Designing a nanobody against a Microvirga DUF469 family protein

The target is a DUF469 family protein from Microvirga: MNNEPCDRRSGKPLSEYVKIVADELPIDAVGLWQIVPQGRLGFGFEGEALTDFVRRCIAELLSRGAVPVVGGGESEHEWIVQRQYGSTPEEIIDNVVREWLANGARDEDPGGLWFALREYVWMPPG

The starting nanobody, numbered sequentially, is: QVQLVESGGGLVQAEGSLRLSCLVSGDNFSSYVLGWYRQAPGKQREFVARIYRDGRTKYADSVRGRFTISKDNSKKTLYLQMGSLQPEDTAVYYCRLNDYGFYWGQGTQVTVSS

Co-folded model of the target and the binder:
């Protein structure tokens, strides 16, 4: 029988977590620093399985209308769009994951990349 | 297992002040990213304030300048100092561990009367 992986602390199955991660978007942005440890420590994923989990979470966030962002620092803007990852979901996923893997597949830092709905995001003129 | 227990809510008059506390059980309190959220009746839960591992803070525009988030690592306690309270601040306030797992507390009611 198919027993999908479950979160070690909550018991939530993988498919439920992926939906919940995107349901967060109206409340607050979701960061890589939350996603990666959830895969590694919550579900016990390593290597390719961890990478696939990260891809799946990002895909769900983008499907809900989120865009990649970083915090605005000391500015008045909470989130600032990050356009360097591309314009299509596939490009964004591929480029974000490639960067993360190149940096050692780390658990990341809250000062790094997040995903937020466009209504919360400053899009500098350019 | 991480547990979050909010306290300090109550009834307060407009322009008043209140301090919320959140006791956090967990081994790595000083490294946690913690936040306050609130939910008014009939509305969606919304972000209020966040404190990062390095002590940097962020606030929702609606509370900036009136609320202060802080923490005491030795007491494993998160605080929200709320000043210049208005009836629009009436809500259940939740503390939240923003690390993996998205842990919530039970909430504490704040009611601001005019």

All structures and effects on binding here are computed predictions, not measurements.

1. Binder V33, in CDR1, rests against target W33. How does V33G compare with the starting design? It probably underperforms, so valine stays. Glycine only grazes the tryptophan, while binder D99 loses target W33 and binder Y100 loses target G42. Removing the side chain likely leaves a gap beside the aromatic ring.

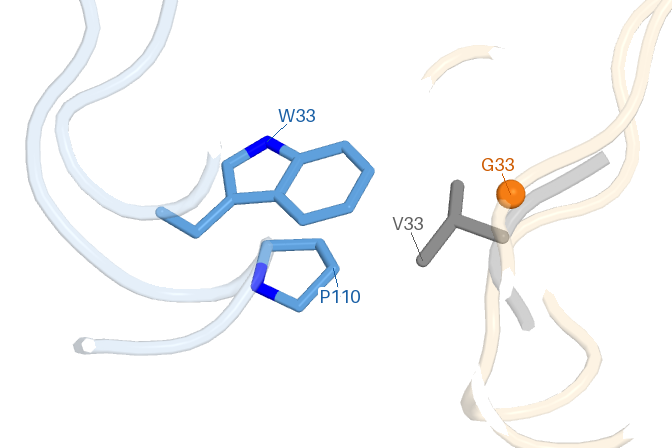
V33G with target W33 and P110, showing the old side chain in gray, the new in orange and target residues in blue. The close-ups each come from a single predicted structure, whose polar contacts are dashed; only those that persist from model to model count as bonds in the text.

2. Binder R50 forms a salt bridge with target D28 and touches W114, and binder R96 pairs with target E24. Binder R53 meets target P110, and binder Y103 grazes target R9. Do R50K, R53K, R96S and Y103Q together make binding stronger, weaker or unchanged? Far weaker, by prediction. No reliable bound arrangement emerges. Disrupted salt bridges are a plausible cause, but no single edit can be blamed.

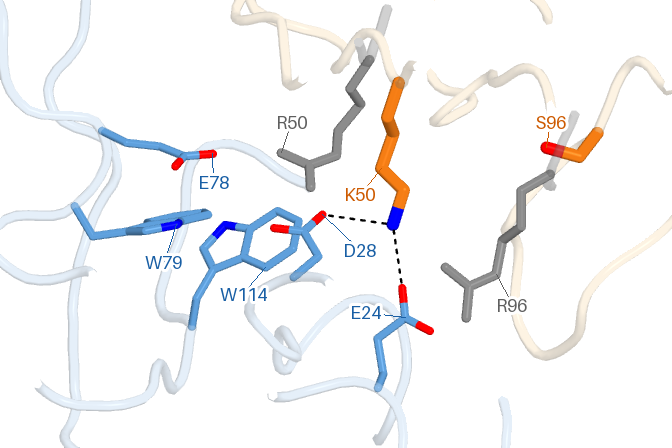
R50K and R96S with target E24, D28, E78, W79 and W114.

3. Binder Y100, in CDR3, hydrogen-bonds to target R9 and lies against R9, P37, Q38, L41 and G42. Is the Y100R variant going to bind worse? Yes, it is predicted to be far worse, and the nanobody cannot be placed with confidence. A positive charge beside target R9 probably causes repulsion.

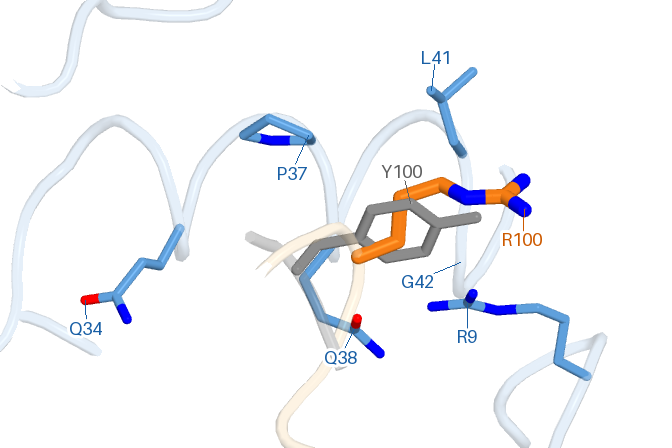
Y100R with target R9, Q34, P37, Q38, L41 and G42.

4. Binder Y103, in CDR3, only brushes target R9. Would Y103K mature affinity? No, predicted affinity erodes, and the starting design stands. Lysine finds no lasting contact, and binder F102 loses target E24. Positive charge near target R9 may again be unwelcome, or the tyrosine may support the loop.

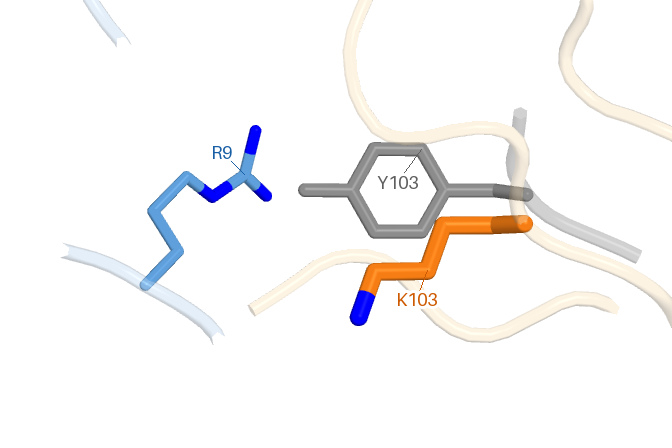
Y103K with target R9.

5. In CDR2, binder Y52 touches target P110, and binder K58 hydrogen-bonds to the backbone of target G73. In CDR3, binder D99 meets target W33, and binder F102 meets target Y17, E24 and Q34. How does combining Y52D, K58R, D99E and F102W affect the binder? It probably outperforms the starting design, and all four edits carry forward. Binder D52 still touches target P110, R58 lies against target G71 and W79, E99 grazes target W33 and Q34, and W102 meets target V21, E24 and Q34. Binder R96 gains a salt bridge to target D28, although binder D54 nears the like-charged target D109. The new packing and bridge may explain the gain, which belongs to the set as a whole.

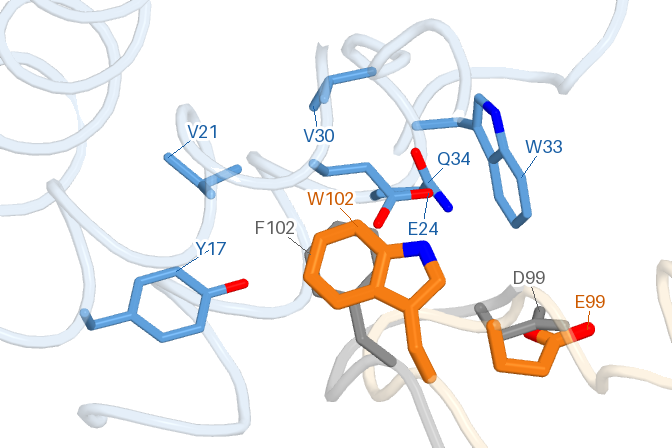
F102W and D99E with target Y17, V21, E24, V30, W33 and Q34.

6. Binder G101, in CDR3, now has no stable target contact. Does G101L give a stronger binder, a weaker one or no change? A stronger one is predicted, and it becomes the best design so far. Leucine reaches target Y17, V21 and E24, probably covering nonpolar helix surface that glycine cannot. Other contacts shift too: binder Y100 regains its hydrogen bond to target R9 and binder W102 reaches target D7, while binder R96 loses its bridge to target D28.

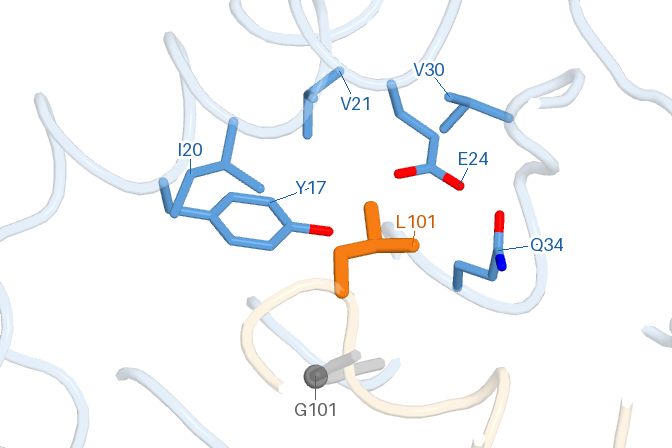
G101L with target Y17, I20, V21, E24, V30 and Q34, the old binder overlaid on the new pose.

7. Binder R56, in CDR2, makes no consistent contact with the target. Is the R56Q variant going to bind worse? No, it is expected to bind about equally, and arginine stays. Glutamine also finds no partner, which likely explains the tolerance, although binder W104 loses target I27.

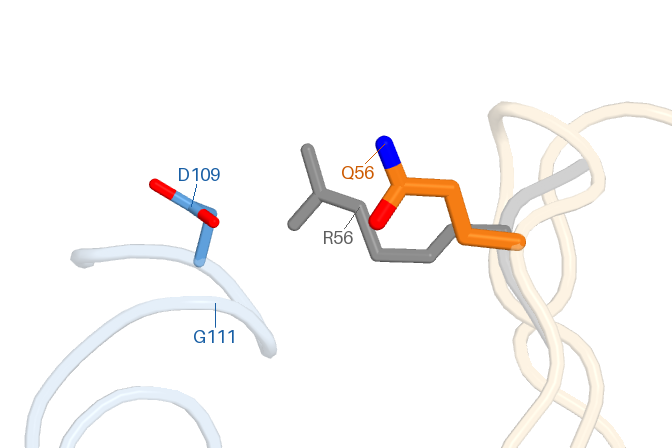
R56Q with target D109 and G111.

8. Binder V33 touches target W33 and P110, and binder R50 pairs with target D28 and touches W114. Binder R58 meets target W79, and binder E99 meets target W33. Would V33L, R50S, R58S and E99N together mature affinity? No, predicted affinity falls sharply, and no convincing complex forms. Serines probably cannot replace the arginines' reach and charge, though the other edits may contribute.

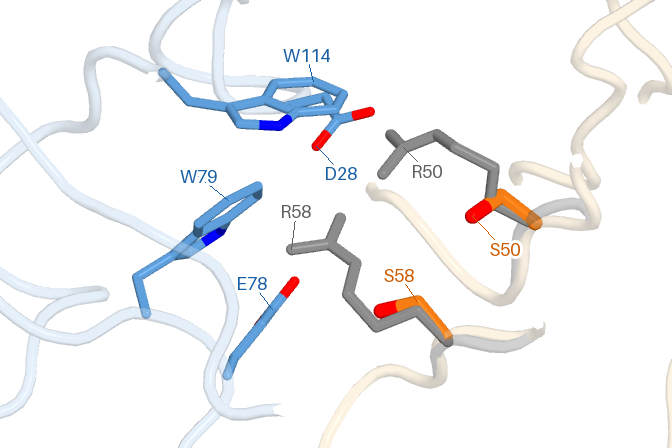
R58S and R50S with target D28, E78, W79 and W114, the variant overlaid on the earlier pose.

9. Binder N98, in CDR3, lies against target W33 and hydrogen-bonds through its backbone to target Q34. How does N98F compare with the best design so far? It probably underperforms and is dropped. Both local contacts survive, but binder framework residue F47 loses its backbone hydrogen bond to target I27 and its contact with target E78. The bulky ring may nudge the nanobody out of position.

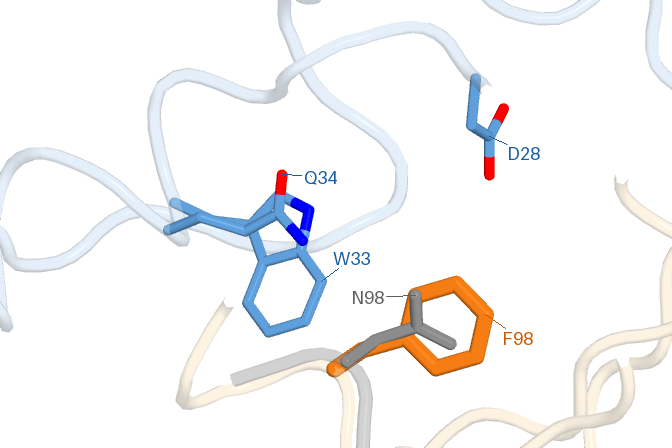
N98F with target D28, W33 and Q34.

10. Binder W102 now sits among target D7, K12, Y17, I20 and Q38. Does W102F strengthen binding, weaken it or leave it unchanged? Little change is predicted, so tryptophan stays. Phenylalanine keeps those neighbors and adds target E16 and F43, while binder L101 loses target V21 and E24. Binder Y100 trades its hydrogen bond to target R9 for bonds to target D7 and S10. Gains and losses appear to cancel.

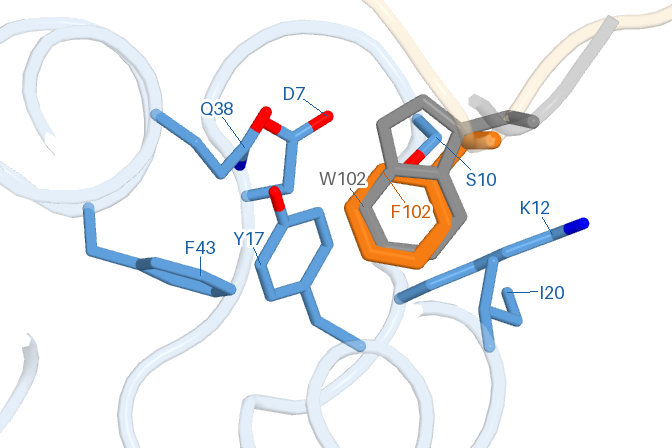
W102F with target D7, S10, K12, Y17, I20, Q38 and F43.

11. Binder Y100 rests on target R9 and hydrogen-bonds to it. Is the Y100H variant going to bind worse? No, modelled binding is about equal, and tyrosine stays. Histidine holds no persistent contact, suggesting that this hydrogen bond is dispensable here.

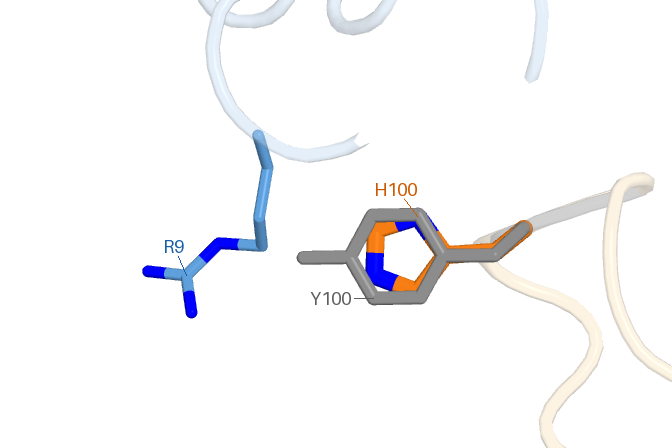
Y100H with target R9.

12. In CDR2, binder D52 touches target P110, R53 grazes target W33 and P110, D54 sits near target D109, and R58 meets target W79. Would D52S, R53L, D54G and R58I together mature affinity? No, computed affinity declines. The first three new residues make no steady contact, and isoleucine only brushes target E78. Binder L101 also loses target Y17, and binder W104 loses target I27. Lost packing may outweigh any relief from removing an acidic pairing.

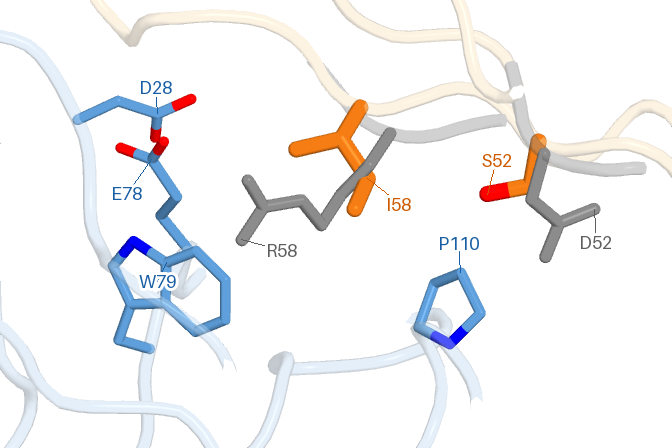
R58I and D52S with target D28, E78, W79 and P110.

13. Binder R53 only skims target W33 and P110. How does R53I alone compare with the best design so far? It probably underperforms. Isoleucine does not engage the target, and binder D52 loses target P110. Arginine may help position CDR2 or offset its acidic neighbors despite making little direct contact.

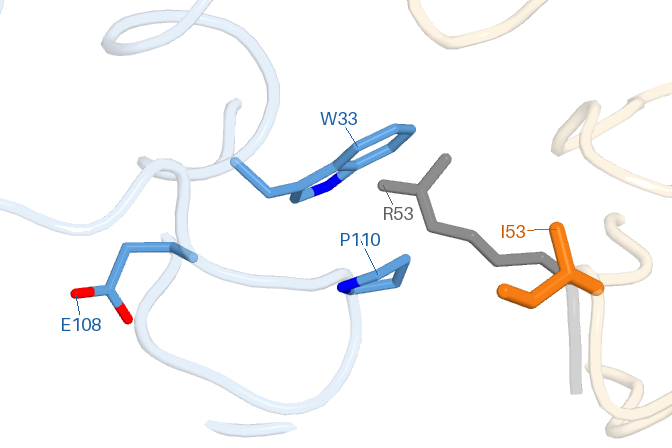
R53I with target W33, E108 and P110.

14. Binder V33 meets target W33 and P110, R50 engages target D28 and W114, R58 meets target W79, and Y100 hydrogen-bonds to target R9. Do V33E, R50Y, R58E and Y100L together give stronger, weaker or unchanged binding? Far weaker binding is predicted, with no dependable pose. Removing two positive charges and adding two negative ones probably suits this acidic surface poorly, but the individual effects cannot be separated.

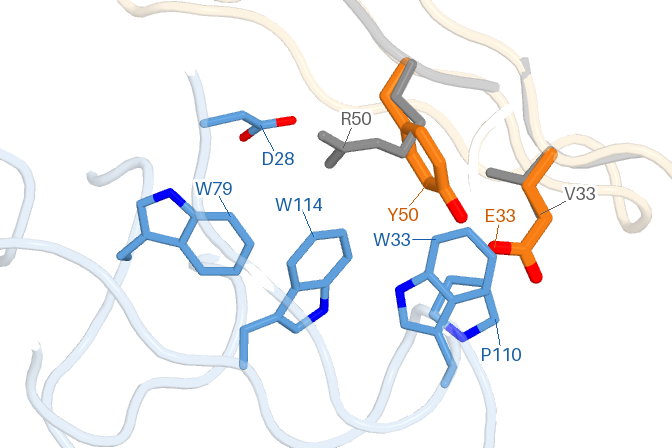
R50Y and V33E with target D28, W33, W79, P110 and W114, the variant overlaid on the earlier pose.

15. Binder N98 still touches target W33, with a backbone hydrogen bond to target Q34. Is the N98L variant going to bind worse? No, it is predicted to bind better and becomes the best design so far. Leucine keeps both contacts. Binder W102 gains a hydrogen bond to target Q38 and contact with F43, binder L101 trades target Y17 for Q34, and binder D54 no longer crowds target D109. Leucine probably suits the face of target W33 without phenylalanine's rigid bulk.

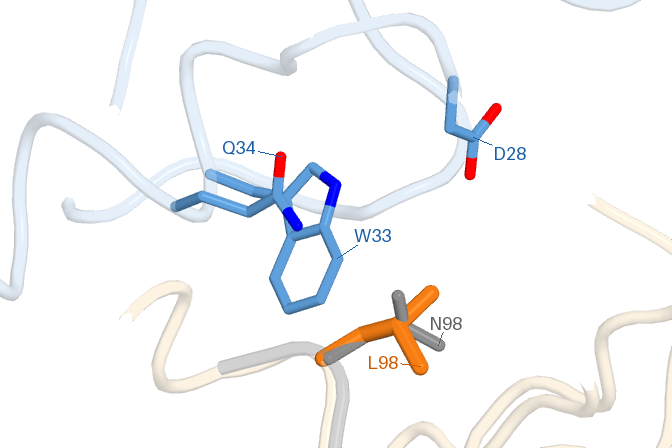
N98L with target D28, W33 and Q34.

16. Binder Y59, in CDR2, lightly brushes target E78. Would Y59K mature affinity? No, predicted affinity stays flat, and tyrosine remains. Lysine forms no lasting contact despite the glutamate's opposite charge, probably because the position is too peripheral.

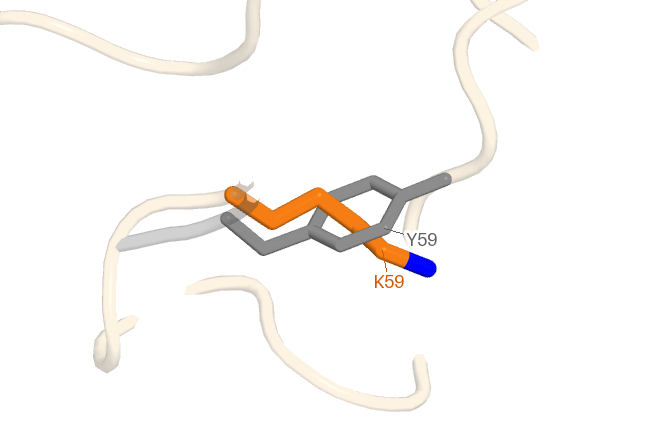
Y59K, with no target residue close enough to draw.

17. Binder Y100 still lies against target R9 and hydrogen-bonds to it. How does Y100W compare with the best design so far? It probably matches it and is not kept. Tryptophan touches target R9 without the hydrogen bond. Binder W102 gains target S10 but loses target F43 and its bond to Q38. Binder position 100 seems to accept several neutral aromatic rings.

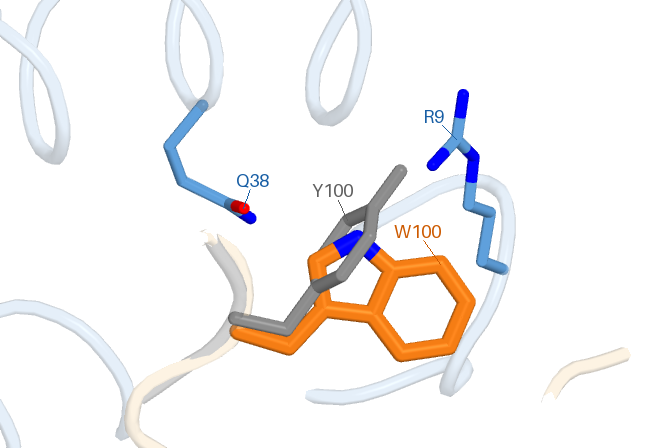
Y100W with target R9 and Q38.

The best design overall carries Y52D, K58R, N98L, D99E, G101L and F102W. It has a confidently modelled interface and is predicted to bind far better than the start: QVQLVESGGGLVQAEGSLRLSCLVSGDNFSSYVLGWYRQAPGKQREFVARIDRDGRTRYADSVRGRFTISKDNSKKTLYLQMGSLQPEDTAVYYCRLLEYLWYWGQGTQVTVSS

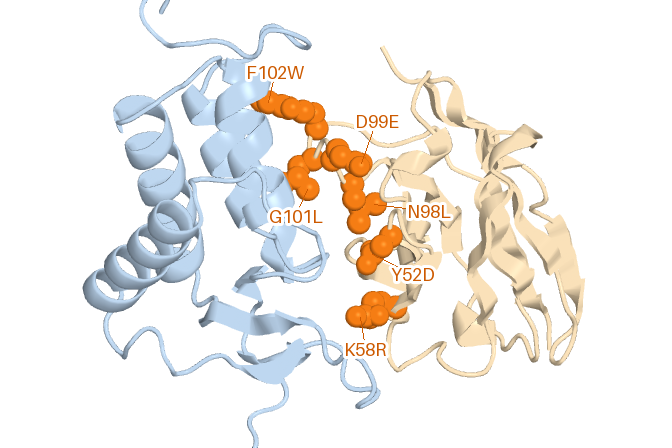
The final complex, with the target pale blue, the binder pale orange and side chains that differ from the start as orange spheres.

The predictions favor a CDR3 that lays nonpolar side chains against the target's helices. In the binder, that means leucine at 98 on target W33, leucine at 101 by target E24 and Q34, and tryptophan or phenylalanine at 102 among target Y17, I20, Q38 and F43. Tyrosine, histidine and tryptophan serve about equally at binder position 100.

Around this loop, they favor keeping binder V33 against target W33, R96 paired with target E24, R50 against target W114, and arginine at binder position 53. The case for R50 and R96 rests on contacts and combined edits only. Binder framework residues Y37 and F47, never edited, add packing and hydrogen bonds at target I27 and D28.

In the binder, the predictions disfavor positive charge at 100 or 103 near target R9, glycine at 33, phenylalanine at 98, isoleucine at 53, and combinations that strip arginines from the binding face.